User: How does a nanobody hold on to a site that mixes exposed backbone, greasy side chains and polar loops? The target is a DUF551 domain-containing protein from Alphaproteobacteria, possibly just one domain of it.

Target sequence: MDRYPIATAPKDGLAIIVSHPDVGAFVMCWNPTATNHLFAPGQTGMWEAPDRSMTWKEGEDGPTEWSHLPA

Starting nanobody: EVQLVESGGGLVQPGGSLTLSCAASGSGFRSLDFAWYRQAPGKKRELVAEISSSGSTFYMDSVKGRFTISRDNAKNSVYLQMNSLRAEDTAVYYCAAIEHFDGGRSRWHWGQGTLVTVSS

A model of the two together, with the target as the first chain:
Amino acid sequence: MDRYPIATAPKDGLAIIVSHPDVGAFVMCWNPTATNHLFAPGQTGMWEAPDRSMTWKEGEDGPTEWSHLPA
Amino acid sequence: EVQLVESGGGLVQPGGSLTLSCAASGSGFRSLDFAWYRQAPGKKRELVAEISSSGSTFYMDSVKGRFTISRDNAKNSVYLQMNSLRAEDTAVYYCAAIEHFDGGRSRWHWGQGTLVTVSS
């Protein structure tokens, strides 16, 4: 299954796999109201696990690719 | 596993004050960052204030000057002092503990929430 650039990822709440080659891959959806002003200043949203247990900020250290969940 | 229990919520009149407490259990309190979030009926959970493991703080503009976040590492507890309360502060308040990893990921642990109602 193909991987796509993170810039094309759906930010509508669809659960997808987001990844970075140095970090790994995780199931997340975009949360436009997830904020972390001390730790991710200027962010207007973050990738968030569906159970709200994990976030991953955008930027240089953020995910670089995404793929669909397996069927 | 970190567990969080909030307390101190209740009914208060506009202009009143409350102190919320968040008791953390488990190891690693001193290395964790904490935040208070709130969720009003029909709205999404929103940030109120943050406090880092080093004691740095951040406040949303809607609460700055009225609310104070603090931590007591000896008691494994985080507090939110709320003064000059307004009707728009009515919400369930949640404590969150945040562990940051390399690569920009964070793990979040949430309490069950404590209800604050500001009503005349």

Reply: It has to cover the nonpolar surface while giving partners to the polar groups it cuts off from water. Every effect described here is computed from a predicted structure, so neither outcomes nor structures are measured. Numbering runs sequentially along each chain, without an antibody scheme.

At the start, the binder's CDR3 loop pairs its backbone with target Ser53, Thr55 and Lys57, while CDR2 meets the target loop from Asn36 to Phe39. Each trial edits the binder and is compared with the template, the best design so far.

User: What does Trp108Thr do in CDR3?

Reply: Predicted binding is about the same, and the template keeps tryptophan. Trp108 lies against target Ser53, Met54 and Thr55 and hydrogen bonds to Thr55. Threonine retains only the backbone pairing with Ser53, which suggests that the large ring is dispensable here.

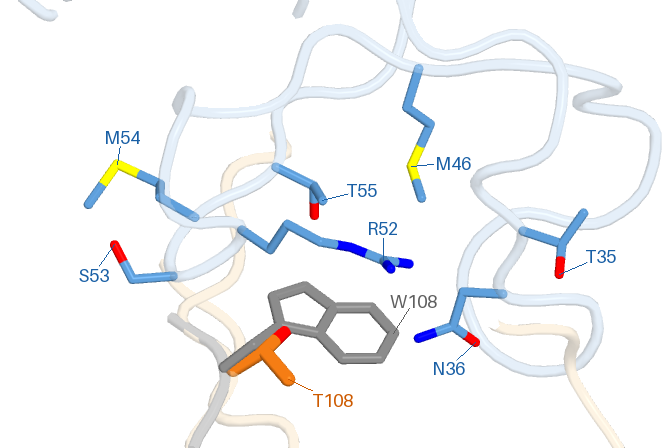
Trp108Thr near target Ser53, Met54 and Thr55, with the old side chain gray, the new one orange and target residues blue. Here and below, any dashes link polar atoms that lie close in one sampled model; only those that persist from model to model count as bonds in the text.

User: And Arg105Ser, in the same loop?

Reply: The calculation has no clear preference, so arginine stays. Arg105 rests on target Val23, Phe26 and Trp56, whereas serine reaches only Trp56. Binder Tyr37 also loses its hydrogen bond to the backbone of target Thr35. Arginine seems to gain little from covering this nonpolar patch.

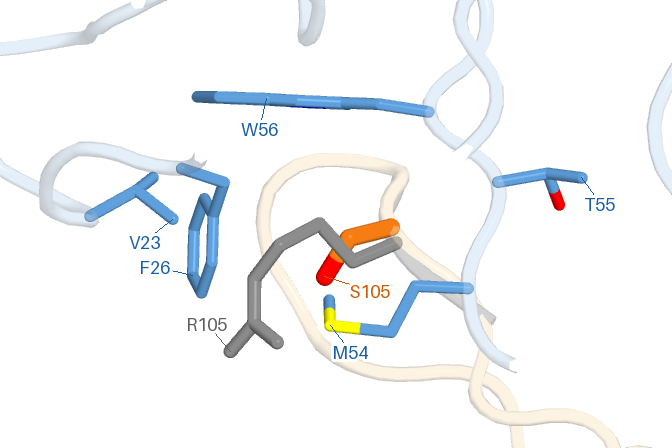
Arg105Ser beside target Val23, Phe26 and Trp56.

User: What about Ser106Glu next door?

Reply: Predicted binding is weaker, and the edit is dropped. Serine pairs its backbone with that of target Thr55. Glutamate keeps this pairing and adds hydrogen bonds to target Asn36 and Thr55, so the contacts alone don't explain the loss. Fitting in a larger, charged group may cost more than those bonds return.

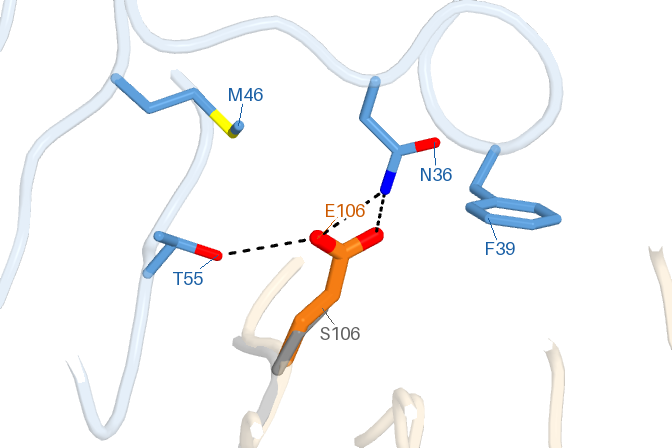
Ser106Glu with target Asn36, Phe39, Met46 and Thr55.

User: How does Asp33Asn fare in CDR1?

Reply: The modelled interaction is essentially unchanged, and the template stands. Aspartate touches target Phe39, while its neutral counterpart makes no lasting contact with the target. Neither that touch nor the negative charge appears to matter much.

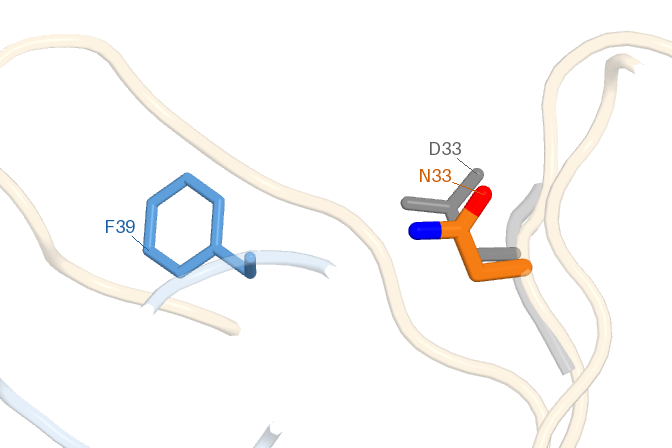
Asp33Asn next to target Phe39.

User: What happens with Ile98His, early in CDR3?

Reply: It is disfavored by the calculation, so isoleucine remains. Ile98 only grazes target Asn36 and Phe39, and histidine forms a hydrogen bond to Asn36. That gain doesn't account for the result; perhaps a polar ring fits the base of the loop less well than an aliphatic side chain.

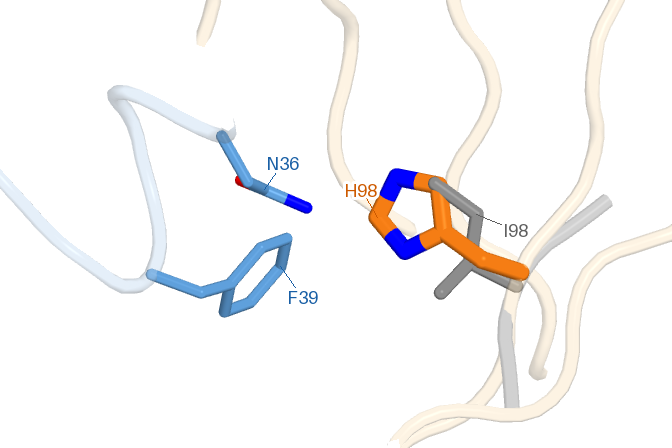
Ile98His near target Asn36 and Phe39.

User: And Ser106Pro?

Reply: Predicted binding is far weaker, and serine is retained. Where Ser106 pairs with target Thr55, the proline variant cannot be placed reliably on the target. Proline lacks a backbone NH and restricts the chain's shape, which could disrupt the pairing, though there is no dependable structure to confirm it.

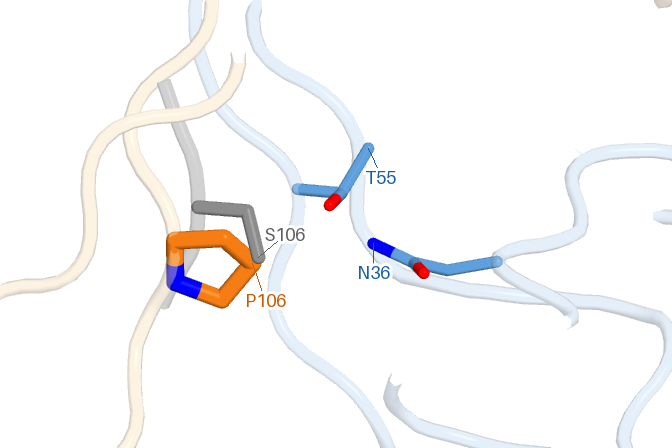
Ser106Pro with target Asn36 and Thr55.

User: What does Ser106Val give?

Reply: The modelled interaction gets much weaker, and the template is unchanged. Again no trustworthy arrangement emerges, so the fate of the bond to target Thr55 is unknown. Valine does have a backbone NH, which points to added bulk or the missing hydroxyl as a shared problem.

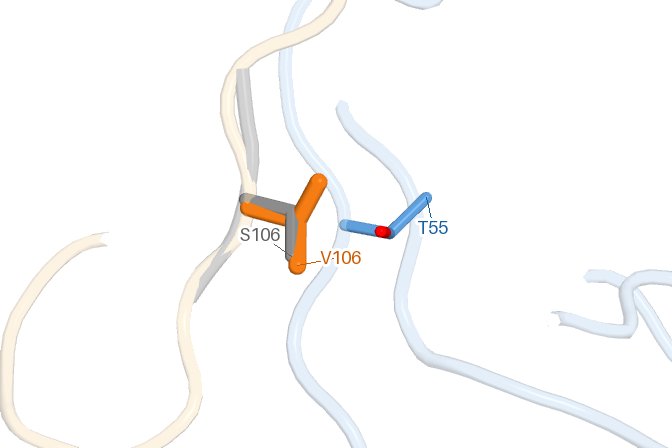
Ser106Val beside target Thr55.

User: How about Ser106Arg?

Reply: This edit is strongly disfavored by the calculation and is set aside. The complex is too uncertain for its contacts to be compared with serine's pairing to target Thr55. Since a long, flexible side chain also fares badly, room at this position may be limited.

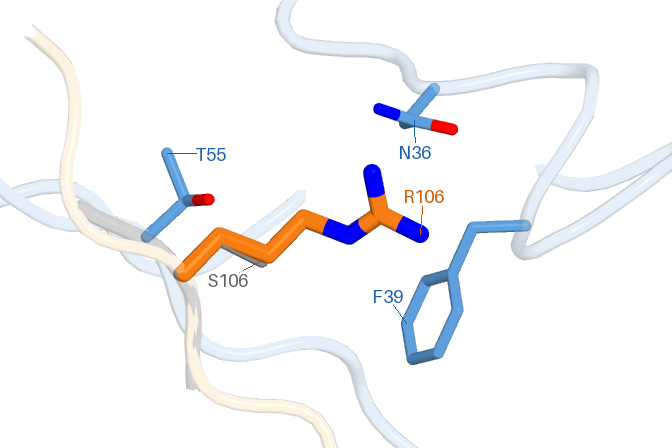
Ser106Arg among target Asn36, Phe39 and Thr55.

User: What is the effect of Gly104Tyr in CDR3?

Reply: Predicted binding holds about level, so glycine stays. Both residues pair with the backbone of target Lys57. Tyrosine also lies along the target from Lys57 to Gly62 and hydrogen bonds to the Glu60 backbone. Elsewhere, binder Arg45 gains a backbone hydrogen bond to target Thr33, and binder Gly103 loses its bond to target Trp56. More contact brings no evident net benefit.

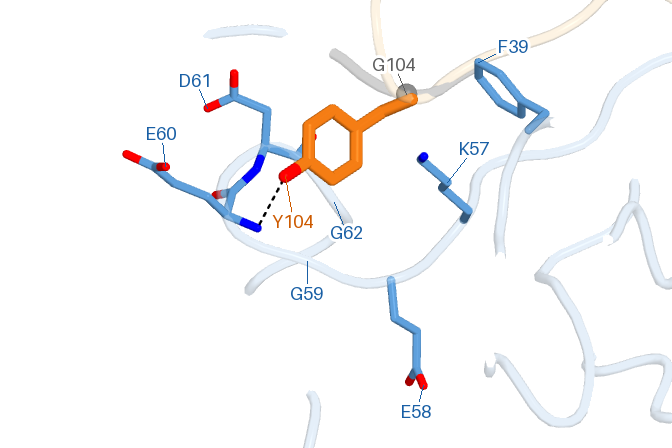
Gly104Tyr along the target stretch from Lys57 to Gly62.

User: And Arg105Leu?

Reply: Predicted binding is stronger, and this variant becomes the template. Arginine contacts target Val23, Phe26 and Trp56; leucine sits against Phe26, Met54 and Trp56. Binder Arg107 now reaches target Met54 too, although binder Tyr37 loses its bond to target Thr35 and binder Glu50 stops leaning on target His37.

Leucine probably suits these aromatic and sulfur-containing side chains because it covers them without bringing a charge. Serine also removes the charge but gives no gain, so nonpolar bulk seems to count.

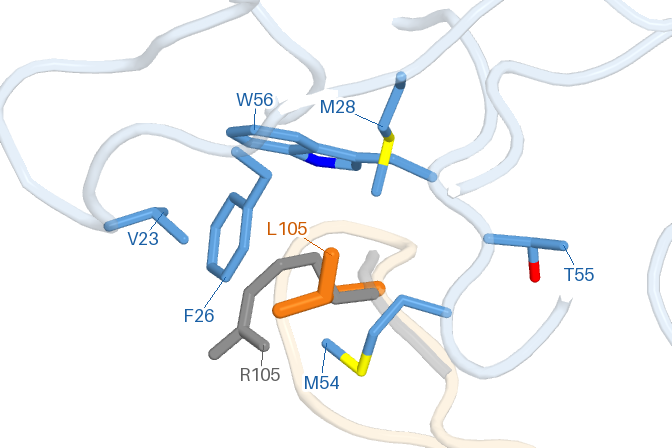
Arg105Leu with target Val23, Phe26, Met54 and Trp56.

User: What does Glu50Lys do in CDR2?

Reply: The modelled interaction gets weaker, so glutamate is kept. In the template, Glu50 touches target Asn36, Leu38 and Phe39 and hydrogen bonds to the backbone of His37 and Leu38. Lysine only rests on Leu38. A carboxylate can accept hydrogen bonds from backbone NH groups and lysine's ammonium cannot, a likely reason for the difference.

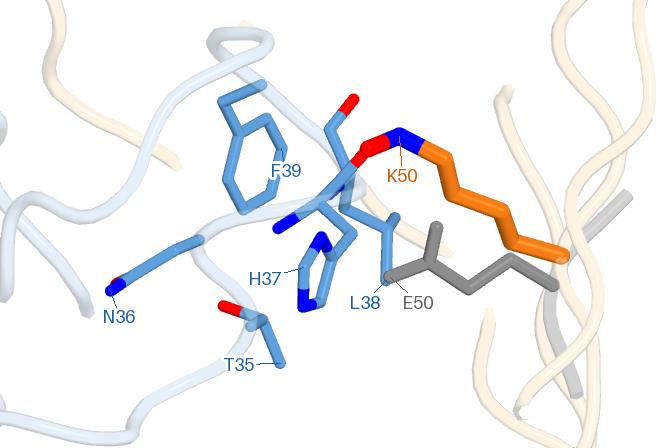
Glu50Lys facing target Asn36, His37, Leu38 and Phe39.

User: How does Ser106Thr compare with the template?

Reply: It is disfavored by the calculation and goes no further. The backbone pairing with target Thr55 survives, and binder Glu50 regains its packing against target His37, so the contacts offer no clear cause. Threonine keeps a hydroxyl, which suggests that even an extra methyl group is unwelcome.

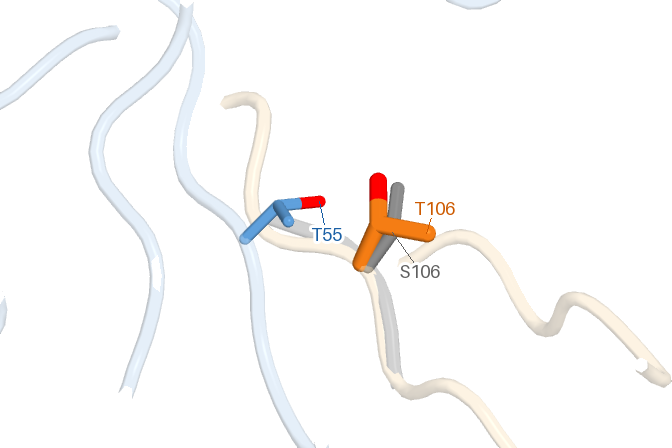
Ser106Thr next to target Thr55.

User: What about Gly103Tyr in CDR3?

Reply: The modelled interaction gets stronger, and Tyr103 joins Leu105 in the template. Glycine offers only a backbone hydrogen bond to target Trp56. Tyrosine keeps it and settles against target His20, Asp22, Val23 and Asp61. Binder Glu50 also picks up packing with target His37, while binder Arg45 loses it with target Arg52. An aromatic ring with a polar tip plausibly suits this partly greasy, partly charged surface.

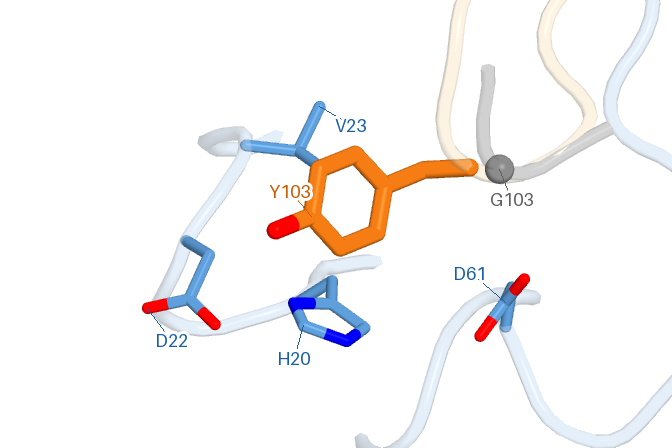
Gly103Tyr among target His20, Asp22, Val23 and Asp61.

User: And Arg107Lys, further along that loop?

Reply: There is little change in predicted binding, and arginine stays. Arg107 lies against target Met54, whereas lysine merely brushes target Ser53. This position's contact with Met54 appears to contribute little, though the trial says nothing about charge, since both residues are positive.

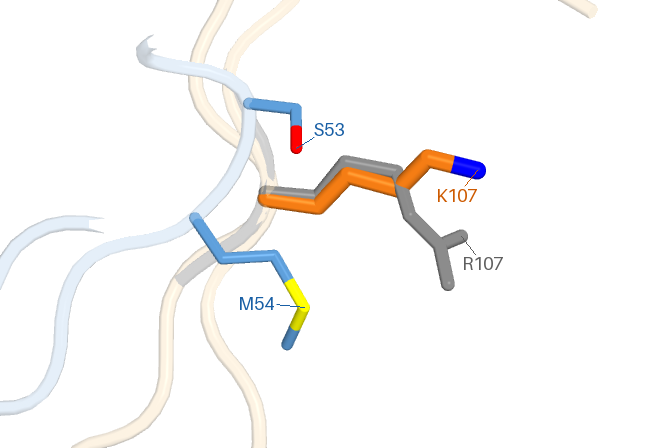
Arg107Lys near target Ser53 and Met54.

User: What does Gly104Tyr do now that its neighbors are Tyr103 and Leu105?

Reply: It is neither favored nor disfavored by the calculation, so the template keeps glycine. The backbone pairing with target Lys57 persists, and the ring adds contact with target Lys57, Glu58, Gly59, Asp61 and Gly62. On both templates, covering this charged, glycine-rich stretch earns nothing clear, perhaps because water already serves it well.

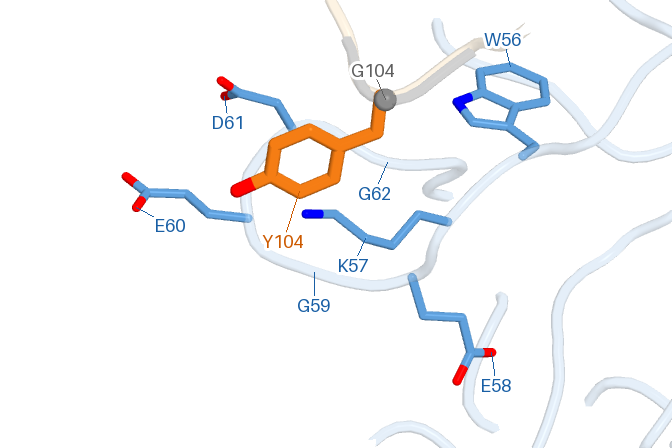
Gly104Tyr beside target Lys57, Glu58, Gly59, Asp61 and Gly62.

User: How does Ser106Leu turn out?

Reply: Predicted binding is weaker, and serine remains. Leucine preserves the backbone bond to target Thr55, and binder Glu50 gains contact with target Phe39, so no lost contact explains it. Every replacement tried here is larger than serine, consistent with a size limit, although the penalty doesn't simply follow size and the templates differ.

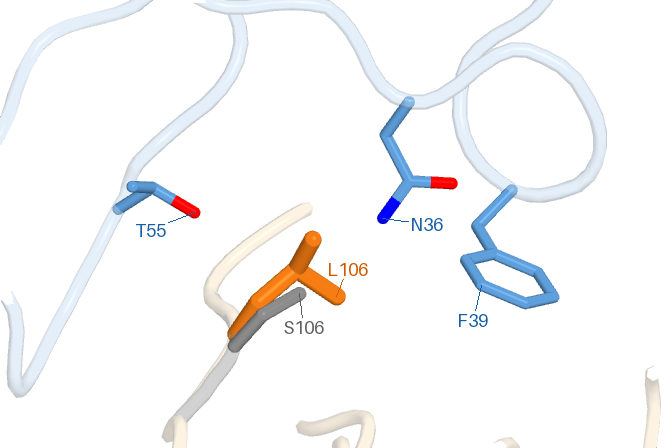
Ser106Leu with target Asn36, Phe39 and Thr55.

User: What comes of Thr57Trp in CDR2?

Reply: The modelled interaction stays much as it is, and the edit is not carried forward. Threonine and tryptophan alike only skim target Leu38. The position seems too peripheral for the larger side chain to find useful surface.

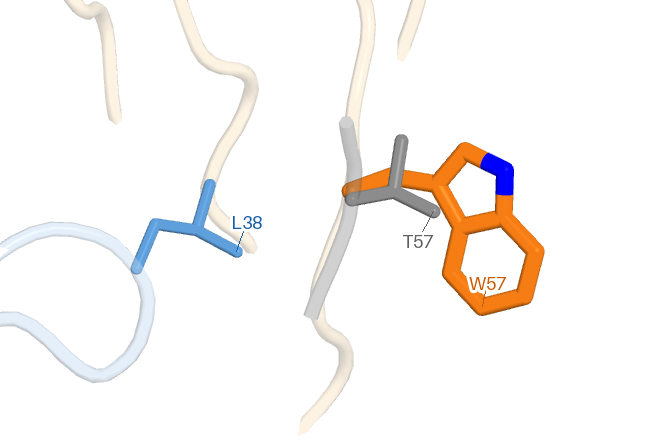
Thr57Trp near target Leu38.

User: And His100Asn in CDR3?

Reply: It is favored by the calculation and enters the template. Histidine rests on target Phe39; asparagine keeps that contact and adds a hydrogen bond to target Asn36. Binder Ser106 now bonds to Asn36 as well, while binder Glu50 no longer packs against it, and binder Arg45 regains contact with target Arg52. The smaller amide, able to donate and accept hydrogen bonds, may allow a better polar network around Asn36.

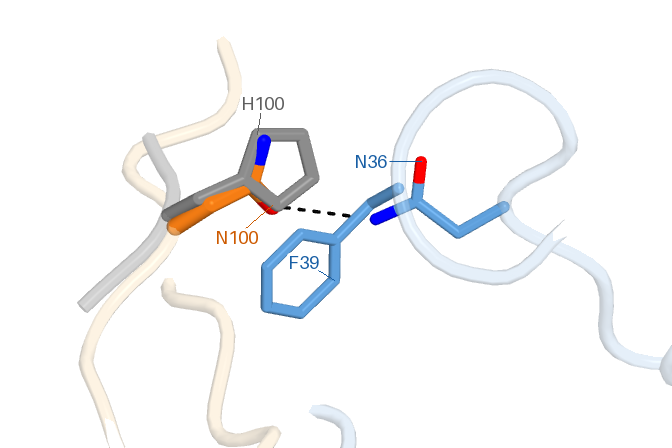
His100Asn beside target Asn36 and Phe39.

User: Which design ranks highest overall?

Reply: The one combining Arg105Leu, Gly103Tyr and His100Asn. Its predicted binding is far stronger than that of the starting nanobody, and its interface is modelled with confidence.

Final sequence: EVQLVESGGGLVQPGGSLTLSCAASGSGFRSLDFAWYRQAPGKKRELVAEISSSGSTFYMDSVKGRFTISRDNAKNSVYLQMNSLRAEDTAVYYCAAIENFDYGLSRWHWGQGTLVTVSS

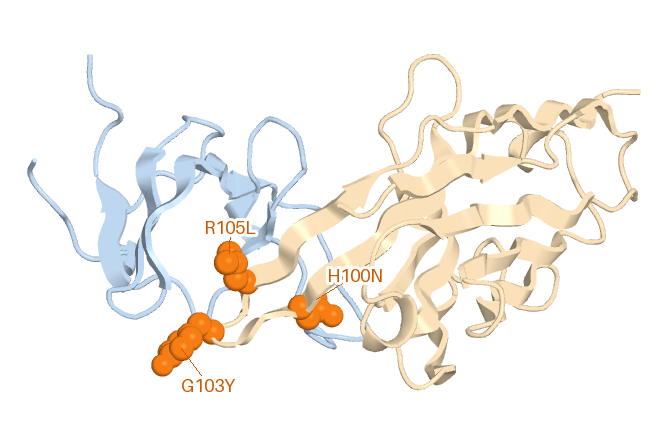
The whole final complex, with the target pale blue, the binder pale orange and the changed side chains Asn100, Tyr103 and Leu105 as orange spheres.

User: So what does this target want from a binder?

Reply: The predictions favor a CDR3 whose backbone at positions 104, 106 and 108 pairs with target Lys57, Thr55 and Ser53, with side chains matched to the surfaces alongside. That means a nonpolar leucine at 105 for target Phe26, Met54 and Trp56, a tyrosine at 103 for the mixed patch around target His20 and Val23, and a compact amide at 100 for target Asn36 and Phe39. They also favor keeping the small serine at binder position 106, and Glu50 in CDR2 to bond with the backbone of target His37 and Leu38.

On the binder, the calculation argues against anything bulkier at 106, especially proline, valine or arginine, and against lysine at 50 or histidine at 98. It is largely indifferent to the edits tried at 33, 57, 104, 107 and 108. Extra contacts alone are a poor guide here: predicted binding improves where a side chain appears to suit its patch while the backbone pairing stays intact.